Student: The target is an HTH arsR-type domain-containing protein: MSLEKDASLDEVLSCRGKTRILMLLSEARELNITEIAKNVGLNHSTINNHLTQLEKSGLITEKRFGRIRIYKYCEEDPRAQAIKNLIKVWNDQNNQKRM

The starting minibinder is: DEEREFVNALYSRRFLREFKRIARRYLREYAGDPEQAALLRYFFDRAEEIERDGVSERRARAFYSFFREARLEAPEGVRAFAREILRAARAVRQ

Structure prediction before any mutation:
């Protein structure tokens, strides 16, 4: 039985770092680690740890081209779709309040 | 400067067609090299996606970041491809 696909929601959203990575990837679709680190403001070691956990959950996947690593948001996963929709609703409500 | 030129070029349908034309040429030349072909195919697919769906500022900057990394870390065929694309992006500003 694979433990990665059974990650609980509270594990996936356990900290600001992982949540911010999901917010970035759901919008950008694909990012390399340099772009993630720049936008989240965390060191590469911490980002790598978060990416490993999120990949084990199945919400993101790594594409490798030699030494180049690109992380993709798994939009085909219903959980990933729900998270993306949550982020969209949250942002839309905030934008309406500003109007 | 280089980032801005590349990002701005991604909003041009003419540039995206040129991008794909150049990518196809390199894909033919490097068909026997799986690593280079995979990267060239990746960039071709991203250009098709942008042409079909448009691009946001964040996605454009992410694409530039991939492109710059490939120019530094990839084998010679992809590096040559990247140089040619940057030349084309500069031409769009004219």

Tutor: All structures and outcomes here are predicted by a model, and none has been checked by experiment.

Student: What do p.Asp53Asn and p.Glu69Asp do to the binder?

Tutor: Computed binding is about the same, so the starting design remains the baseline. Position 53 has no lasting contact either way. On helix 4, the shorter Asp69 still hydrogen-bonds to target Asn32 and rests against target Ile68, though binder Glu73 loses its salt bridge to target Arg67.

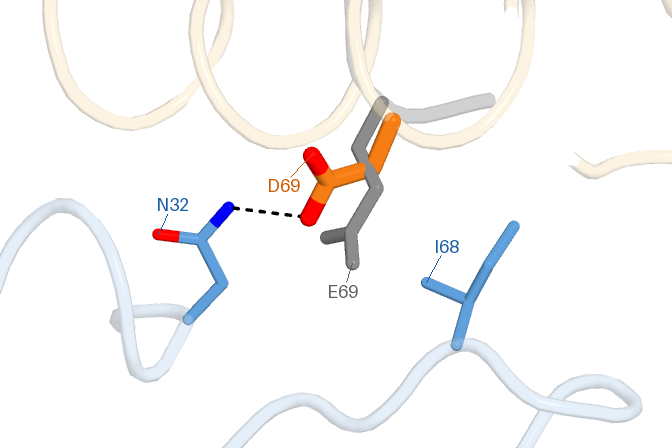
The p.Glu69Asp mutation, with the old side chain gray, the new one orange, and target Asn32 and Ile68 blue. These views use one predicted model apiece and draw its polar contacts as dashes; some don't hold up in repeat predictions, and the text doesn't count them.

Student: What about p.Glu5Asp, p.Leu39Met and p.Phe66Leu?

Tutor: This mutant comes out ahead in the prediction and becomes the baseline. Leu66, on helix 4, covers the same patch as phenylalanine: target Glu30, Leu31, Asn32 and Ile70. Met39, on helix 3, keeps the contact with target Phe65, and Asp5 is off the interface. The patch may prefer a smaller aliphatic group, but no mutation is isolated.

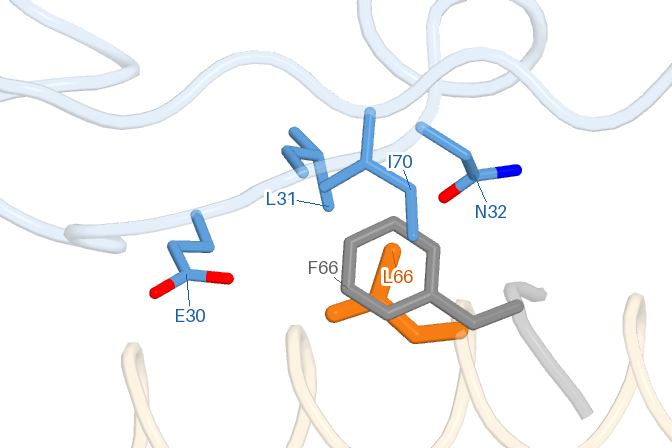
The p.Phe66Leu site with target Glu30, Leu31, Asn32 and Ile70.

Student: And p.Ala38Glu, p.Val55Leu, p.Arg59Glu and p.Ala74Pro?

Tutor: Computed binding goes down. Glu59, on helix 4, turns a like-charge pairing with target Arg29 into a salt bridge, and Glu38 leans on target Phe65. However, binder Tyr42 loses target Lys63, and binder Leu66 loses target Leu31. Those losses, or the two loop mutations, may outweigh the gains.

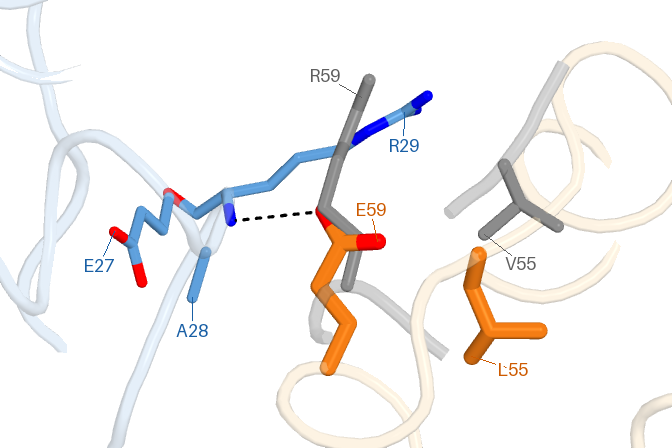
The p.Arg59Glu and p.Val55Leu sites with target Glu27, Ala28 and Arg29.

Student: How do p.Ala38Val, p.Glu49Asp and p.Ala62Val fare?

Tutor: The mutant scores far below the baseline. Val38 meets target Phe65, and Asp49 retains the salt bridge to target Arg29. Position 62 switches from target Ala28 to Leu31, while binder Arg58 and Arg59 lose Ala28 and binder Leu66 loses Leu31. Valine's extra bulk may wedge helix 4 away.

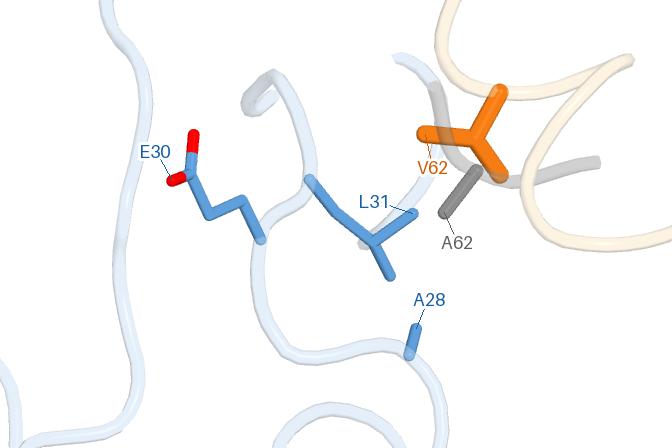
The p.Ala62Val site with target Ala28, Glu30 and Leu31.

Student: What happens with p.Ala38Arg, p.Arg59Leu and p.Leu66Gln?

Tutor: The modelled interaction gets weaker. Arg38 and Gln66 hydrogen-bond to the target backbone at Arg64 and Glu30, respectively. But Gln66 keeps only target Ile70 as a packing partner, Leu59 merely grazes the target, and binder Arg46 loses its salt bridge to target Glu30. The new bonds apparently cannot compensate.

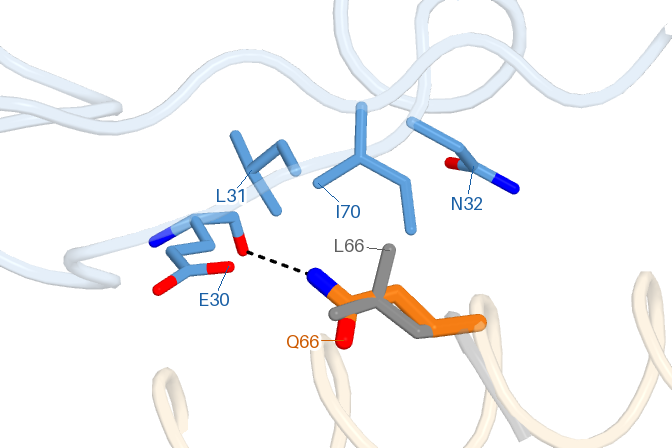
The p.Leu66Gln site with target Glu30, Leu31, Asn32 and Ile70.

Student: And p.Arg58Trp with p.Leu66His?

Tutor: This is expected to be a much weaker binder. It cannot be placed reliably on the target, so its contacts are unknown. It gives up the arginine that pairs with target Glu27 and puts a polar ring at a packing position, and either could matter.

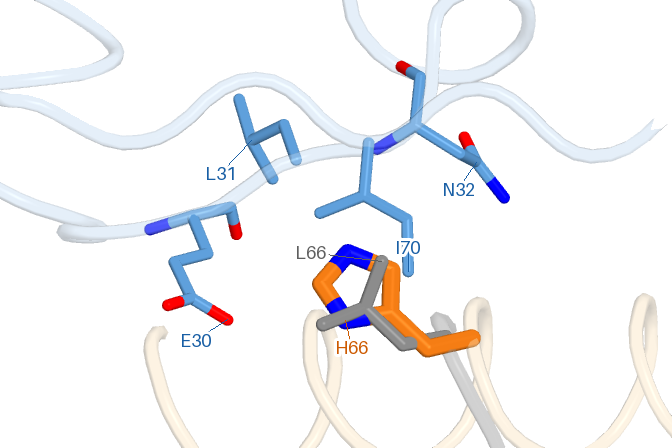
The p.Leu66His site with target Glu30, Leu31, Asn32 and Ile70.

Student: What of p.Tyr42Ile, p.Arg59Lys, p.Arg68Leu and p.Glu73Ser?

Tutor: Computed binding goes down sharply, again without a trustworthy arrangement. In the baseline, Tyr42 on helix 3 hydrogen-bonds to target Glu30 and also lies against target Lys63, Phe65 and Ile70. Isoleucine probably cannot span that surface, though removing binder Arg68, which pairs with target Glu35, could contribute.

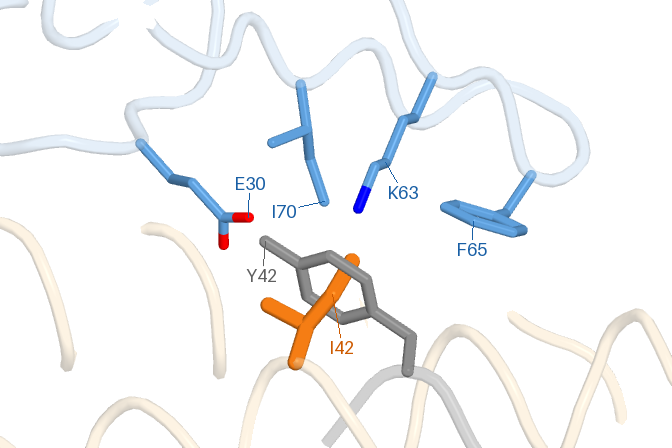
The p.Tyr42Ile site with target Glu30, Lys63, Phe65 and Ile70.

Student: How about p.Ala38Glu, p.Asp45Arg, p.Ala47Val and p.Glu69Asp?

Tutor: The mutant comes out far behind in the prediction. Glu38 gains a salt bridge to target Lys63, while Asp69 keeps its hydrogen bond to target Asn32 but loses its packing. Positions 45 and 47 make no lasting contact. Since Asp69 is tolerated in the first mutant, the contacts hardly explain so large a drop.

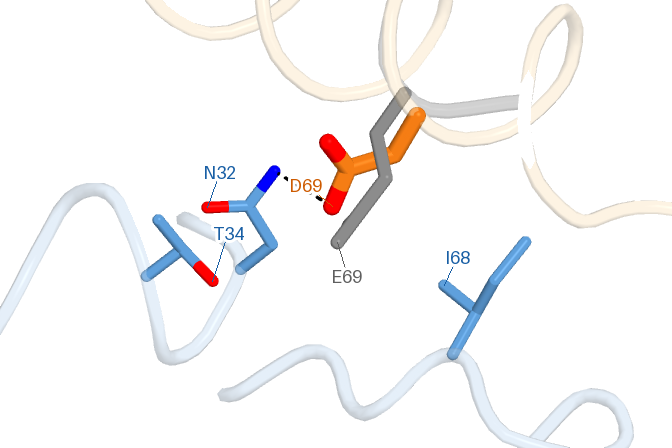
The p.Glu69Asp site with target Asn32, Thr34 and Ile68.

Student: And p.Glu49Arg, p.Arg59Tyr, p.Arg68Lys and p.Glu69Gly?

Tutor: The modelled interaction gets much weaker. On helix 3, position 49 trades a salt bridge with target Arg29 for likely repulsion. Lys68 lets go of target Glu35, and Gly69 has no side chain to reach target Asn32 or Ile68. A hydrogen bond from Tyr59 to target Glu30 seems too little in return.

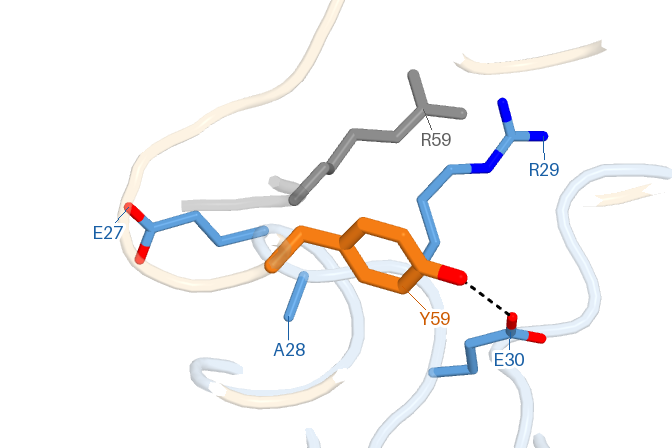
The p.Arg59Tyr site with target Glu27, Ala28, Arg29 and Glu30.

Student: What do p.Glu35Ser, p.Ala38Lys and p.Ser65Thr give?

Tutor: A mutant that scores far below the baseline. Binder position 35 loses only a faint touch on target Gly66, binder Lys38 rests on target Phe65, and Thr65 meets target Glu35 as serine does. These small differences leave the result unexplained.

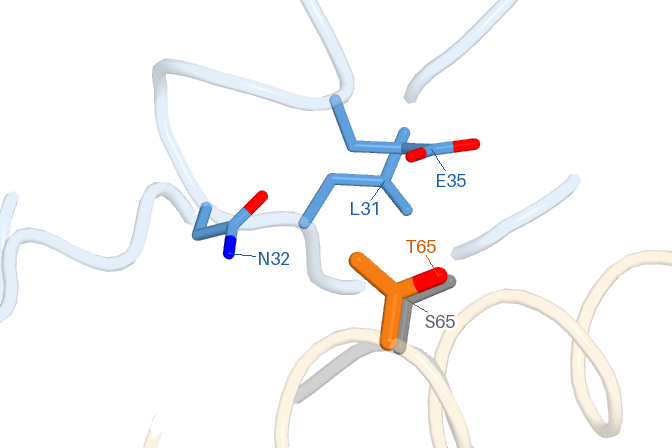
The p.Ser65Thr site with target Leu31, Asn32 and Glu35.

Student: What about p.Met39Ile, p.Arg46Asn and p.Arg58His?

Tutor: This is expected to be a weaker binder. Ile39 still meets target Phe65, but Asn46 loses the salt bridge to target Glu30, and His58 touches target Glu27 without forming one. Both target acids probably favor long, positive partners.

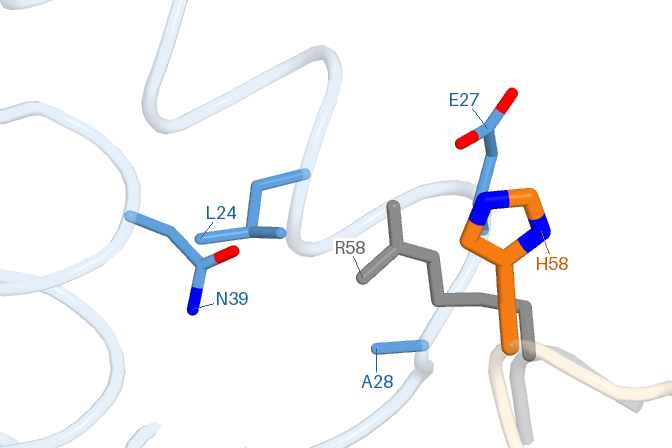
The p.Arg58His site with target Leu24, Glu27, Ala28 and Asn39.

Student: And p.Leu66Ile with p.Glu76Pro?

Tutor: Computed binding goes up sharply, and both enter the baseline. Ile66 touches the same target residues as leucine, and Pro76 has no lasting contact, so the contacts do not explain the gain. Isoleucine's branching may fit more snugly, or proline may steady the start of helix 5.

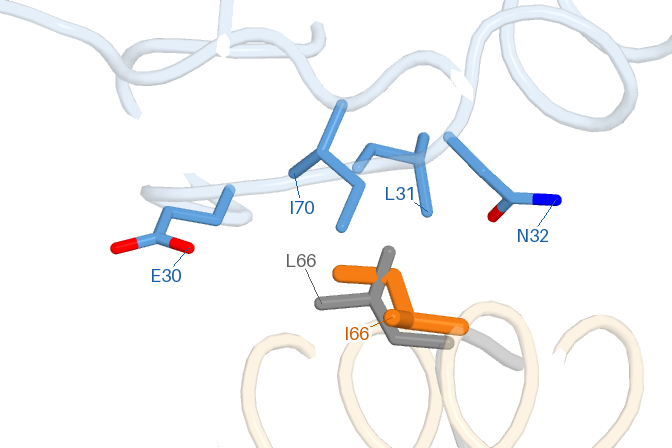
The p.Leu66Ile site with target Glu30, Leu31, Asn32 and Ile70.

Student: How do p.Tyr42Trp and p.Glu73Gln fare?

Tutor: The prediction is about level, and the baseline stays. Trp42 covers the same surface as tyrosine without the hydrogen bond to target Glu30, and Gln73 leaves target Ile68. A broad aromatic face at 42 may matter more than that bond.

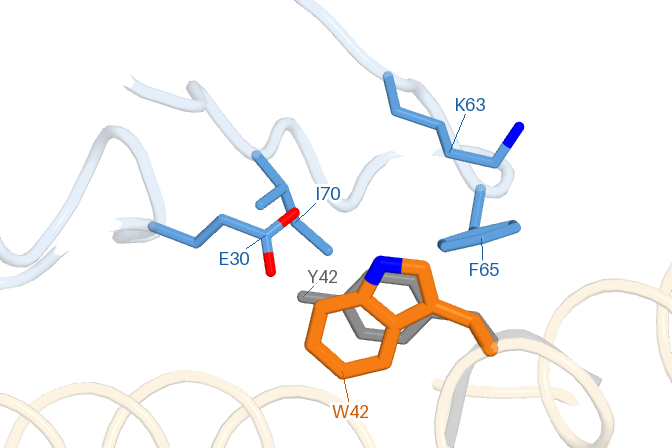
The p.Tyr42Trp site with target Glu30, Lys63, Phe65 and Ile70.

Student: What happens with p.Tyr42Phe, p.Arg46Lys and p.Ala70Pro?

Tutor: The modelled interaction gets far weaker. Phe42 keeps target Phe65 and Ile70 but loses Glu30 and Lys63, while Lys46 preserves its salt bridge. Binder Glu69 and Glu73 both leave target Ile68, suggesting that Pro70 distorts helix 4. The smaller side chain at 42 may share the blame.

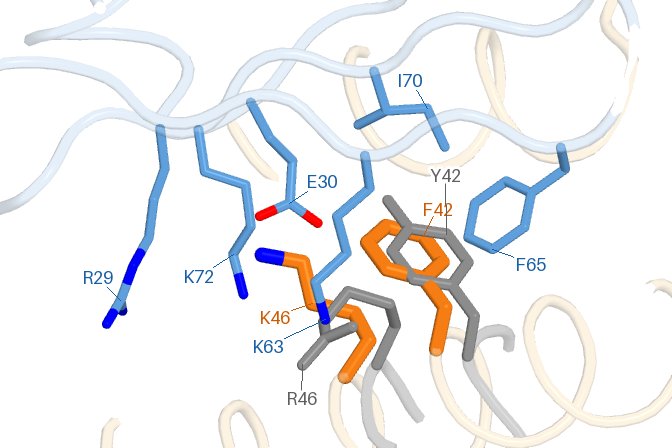
The p.Tyr42Phe and p.Arg46Lys sites with target residues including Glu30, Lys63, Phe65 and Ile70.

Student: And p.Arg58Asn, p.Arg59Lys and p.Ile66Leu?

Tutor: This mutant scores far below the baseline. Asn58 offers target Glu27 a hydrogen bond in place of a salt bridge, Lys59 only brushes the surface, and Leu66 misses target Glu30. That fits a preference for isoleucine at 66 without isolating it.

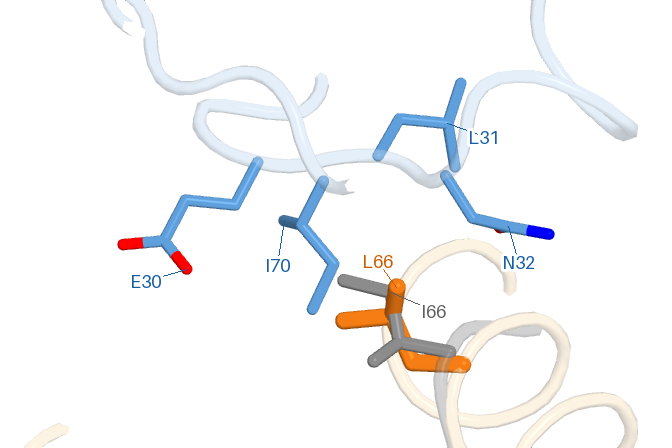
The p.Ile66Leu site with target Glu30, Leu31, Asn32 and Ile70.

Student: What of p.Glu49Arg, p.Glu69Arg, p.Ala70Ile and p.Ala74Ile?

Tutor: Computed binding goes down steeply. Arg49 pairs with target Glu30 but sits against the positive target Arg29, and Arg69 loses the hydrogen bond to target Asn32. Binder Ile70 adds packing against target Phe65 and Ile68, while Ile74 adds none. The charge reversals plausibly cost more than that packing returns.

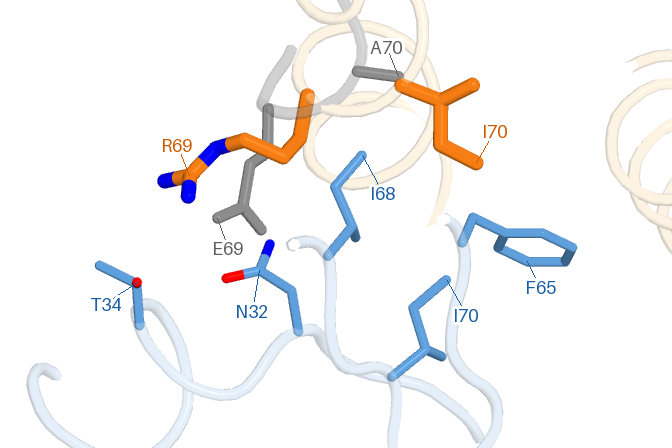
The p.Glu69Arg and p.Ala70Ile sites with target Asn32, Thr34, Phe65, Ile68 and Ile70.

Student: How about p.Arg59Gln with p.Glu69Arg?

Tutor: The pair comes out behind in the prediction. Gln59 stays against target Ala28 and Arg29 without the like charge. Arg69 hydrogen-bonds to target Thr34 instead of Asn32, and binder Ile66 also loses Asn32, which may explain the decline.

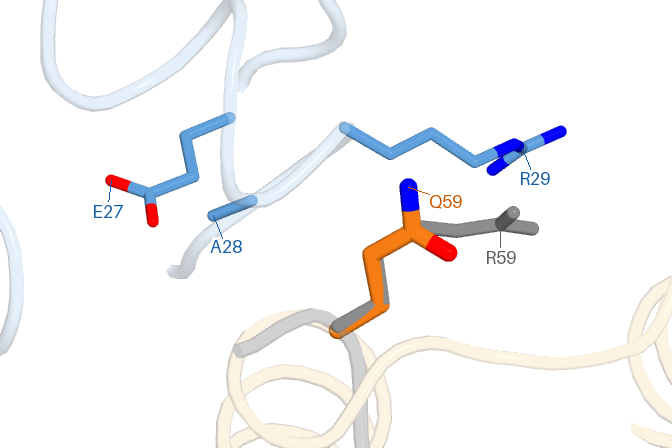
The p.Arg59Gln site with target Glu27, Ala28 and Arg29.

Student: What do p.Ala38Met, p.Arg59Ala, p.Ile66Ser and p.Glu73Asp do?

Tutor: The mutant is expected to be a far weaker binder. No dependable placement emerges. Small, polar Ser66 probably cannot cover isoleucine's patch, and shortening the side chains at 59 and 73 may remove further packing.

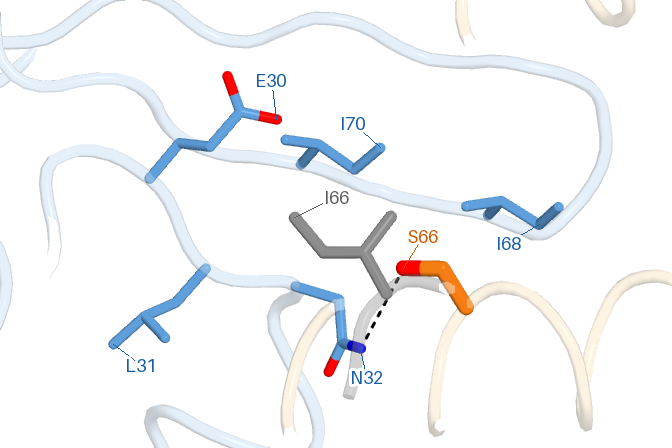
The p.Ile66Ser site with target Glu30, Leu31, Asn32, Ile68 and Ile70.

Student: And p.Asp53Glu, p.Arg59Gln, p.Pro75Gly and p.Arg93Ala?

Tutor: The modelled interaction gets stronger, and all four join the baseline. Among them, only Gln59 has lasting target contacts, keeping the packing while removing a positive charge beside target Arg29. That makes it a plausible contributor and casts suspicion on Arg69 in the earlier mutant that pairs the two, though the other three mutations here could act through the binder's fold.

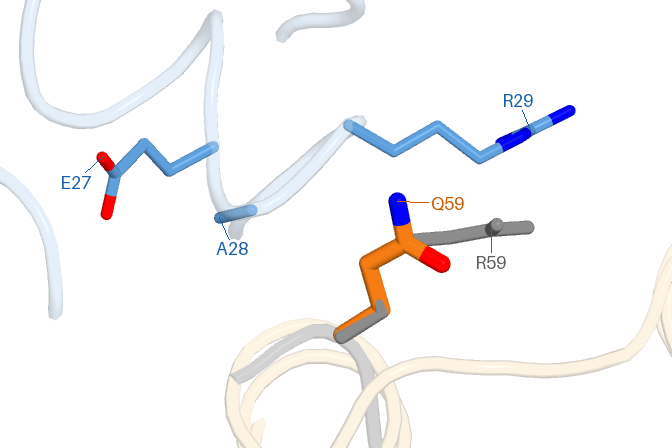
The p.Arg59Gln site in this mutant, with target Glu27, Ala28 and Arg29.

Student: Which design is best overall?

Tutor: That one, which comes out far ahead of the start in the prediction and has a confidently modelled interface. It carries p.Glu5Asp, p.Leu39Met, p.Asp53Glu, p.Arg59Gln, p.Phe66Ile, p.Pro75Gly, p.Glu76Pro and p.Arg93Ala.

Its sequence is: DEERDFVNALYSRRFLREFKRIARRYLREYAGDPEQAAMLRYFFDRAEEIEREGVSERQARAFYSIFREARLEAGPGVRAFAREILRAARAVAQ

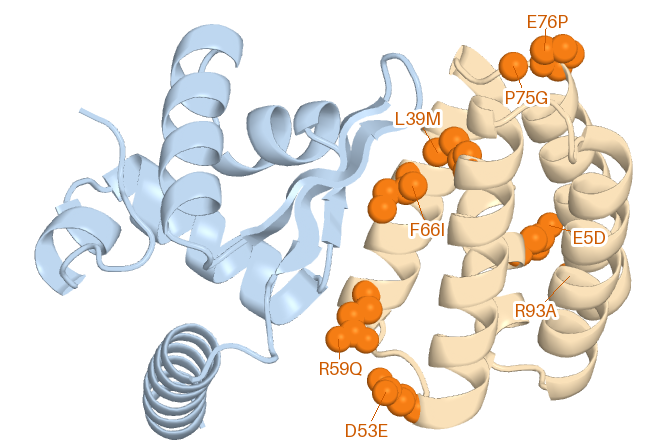
The final complex, with the target pale blue, the binder pale orange, and side chains that differ from the start as orange spheres.

Student: What does this target want from a binder?

Tutor: The predictions favor an interface carried by helices 3 and 4. At its center are isoleucine at 66, against target Glu30, Leu31, Asn32 and Ile70, and tyrosine or tryptophan at 42. Methionine at 39 covers target Phe65, and small alanines suit 38 and 62.

Around them, the favored pairings are binder Arg46 with target Glu30, binder Glu49 with target Arg29, and binder Glu69 with target Asn32. Binder Arg58 lies against target Glu27 and Ala28, with a neutral glutamine at 59 beside target Arg29.

The predictions argue against polar residues at 66, arginine at 49 or 69, bulk at 62 and proline inside helix 4, although each warning comes from mutants carrying several mutations.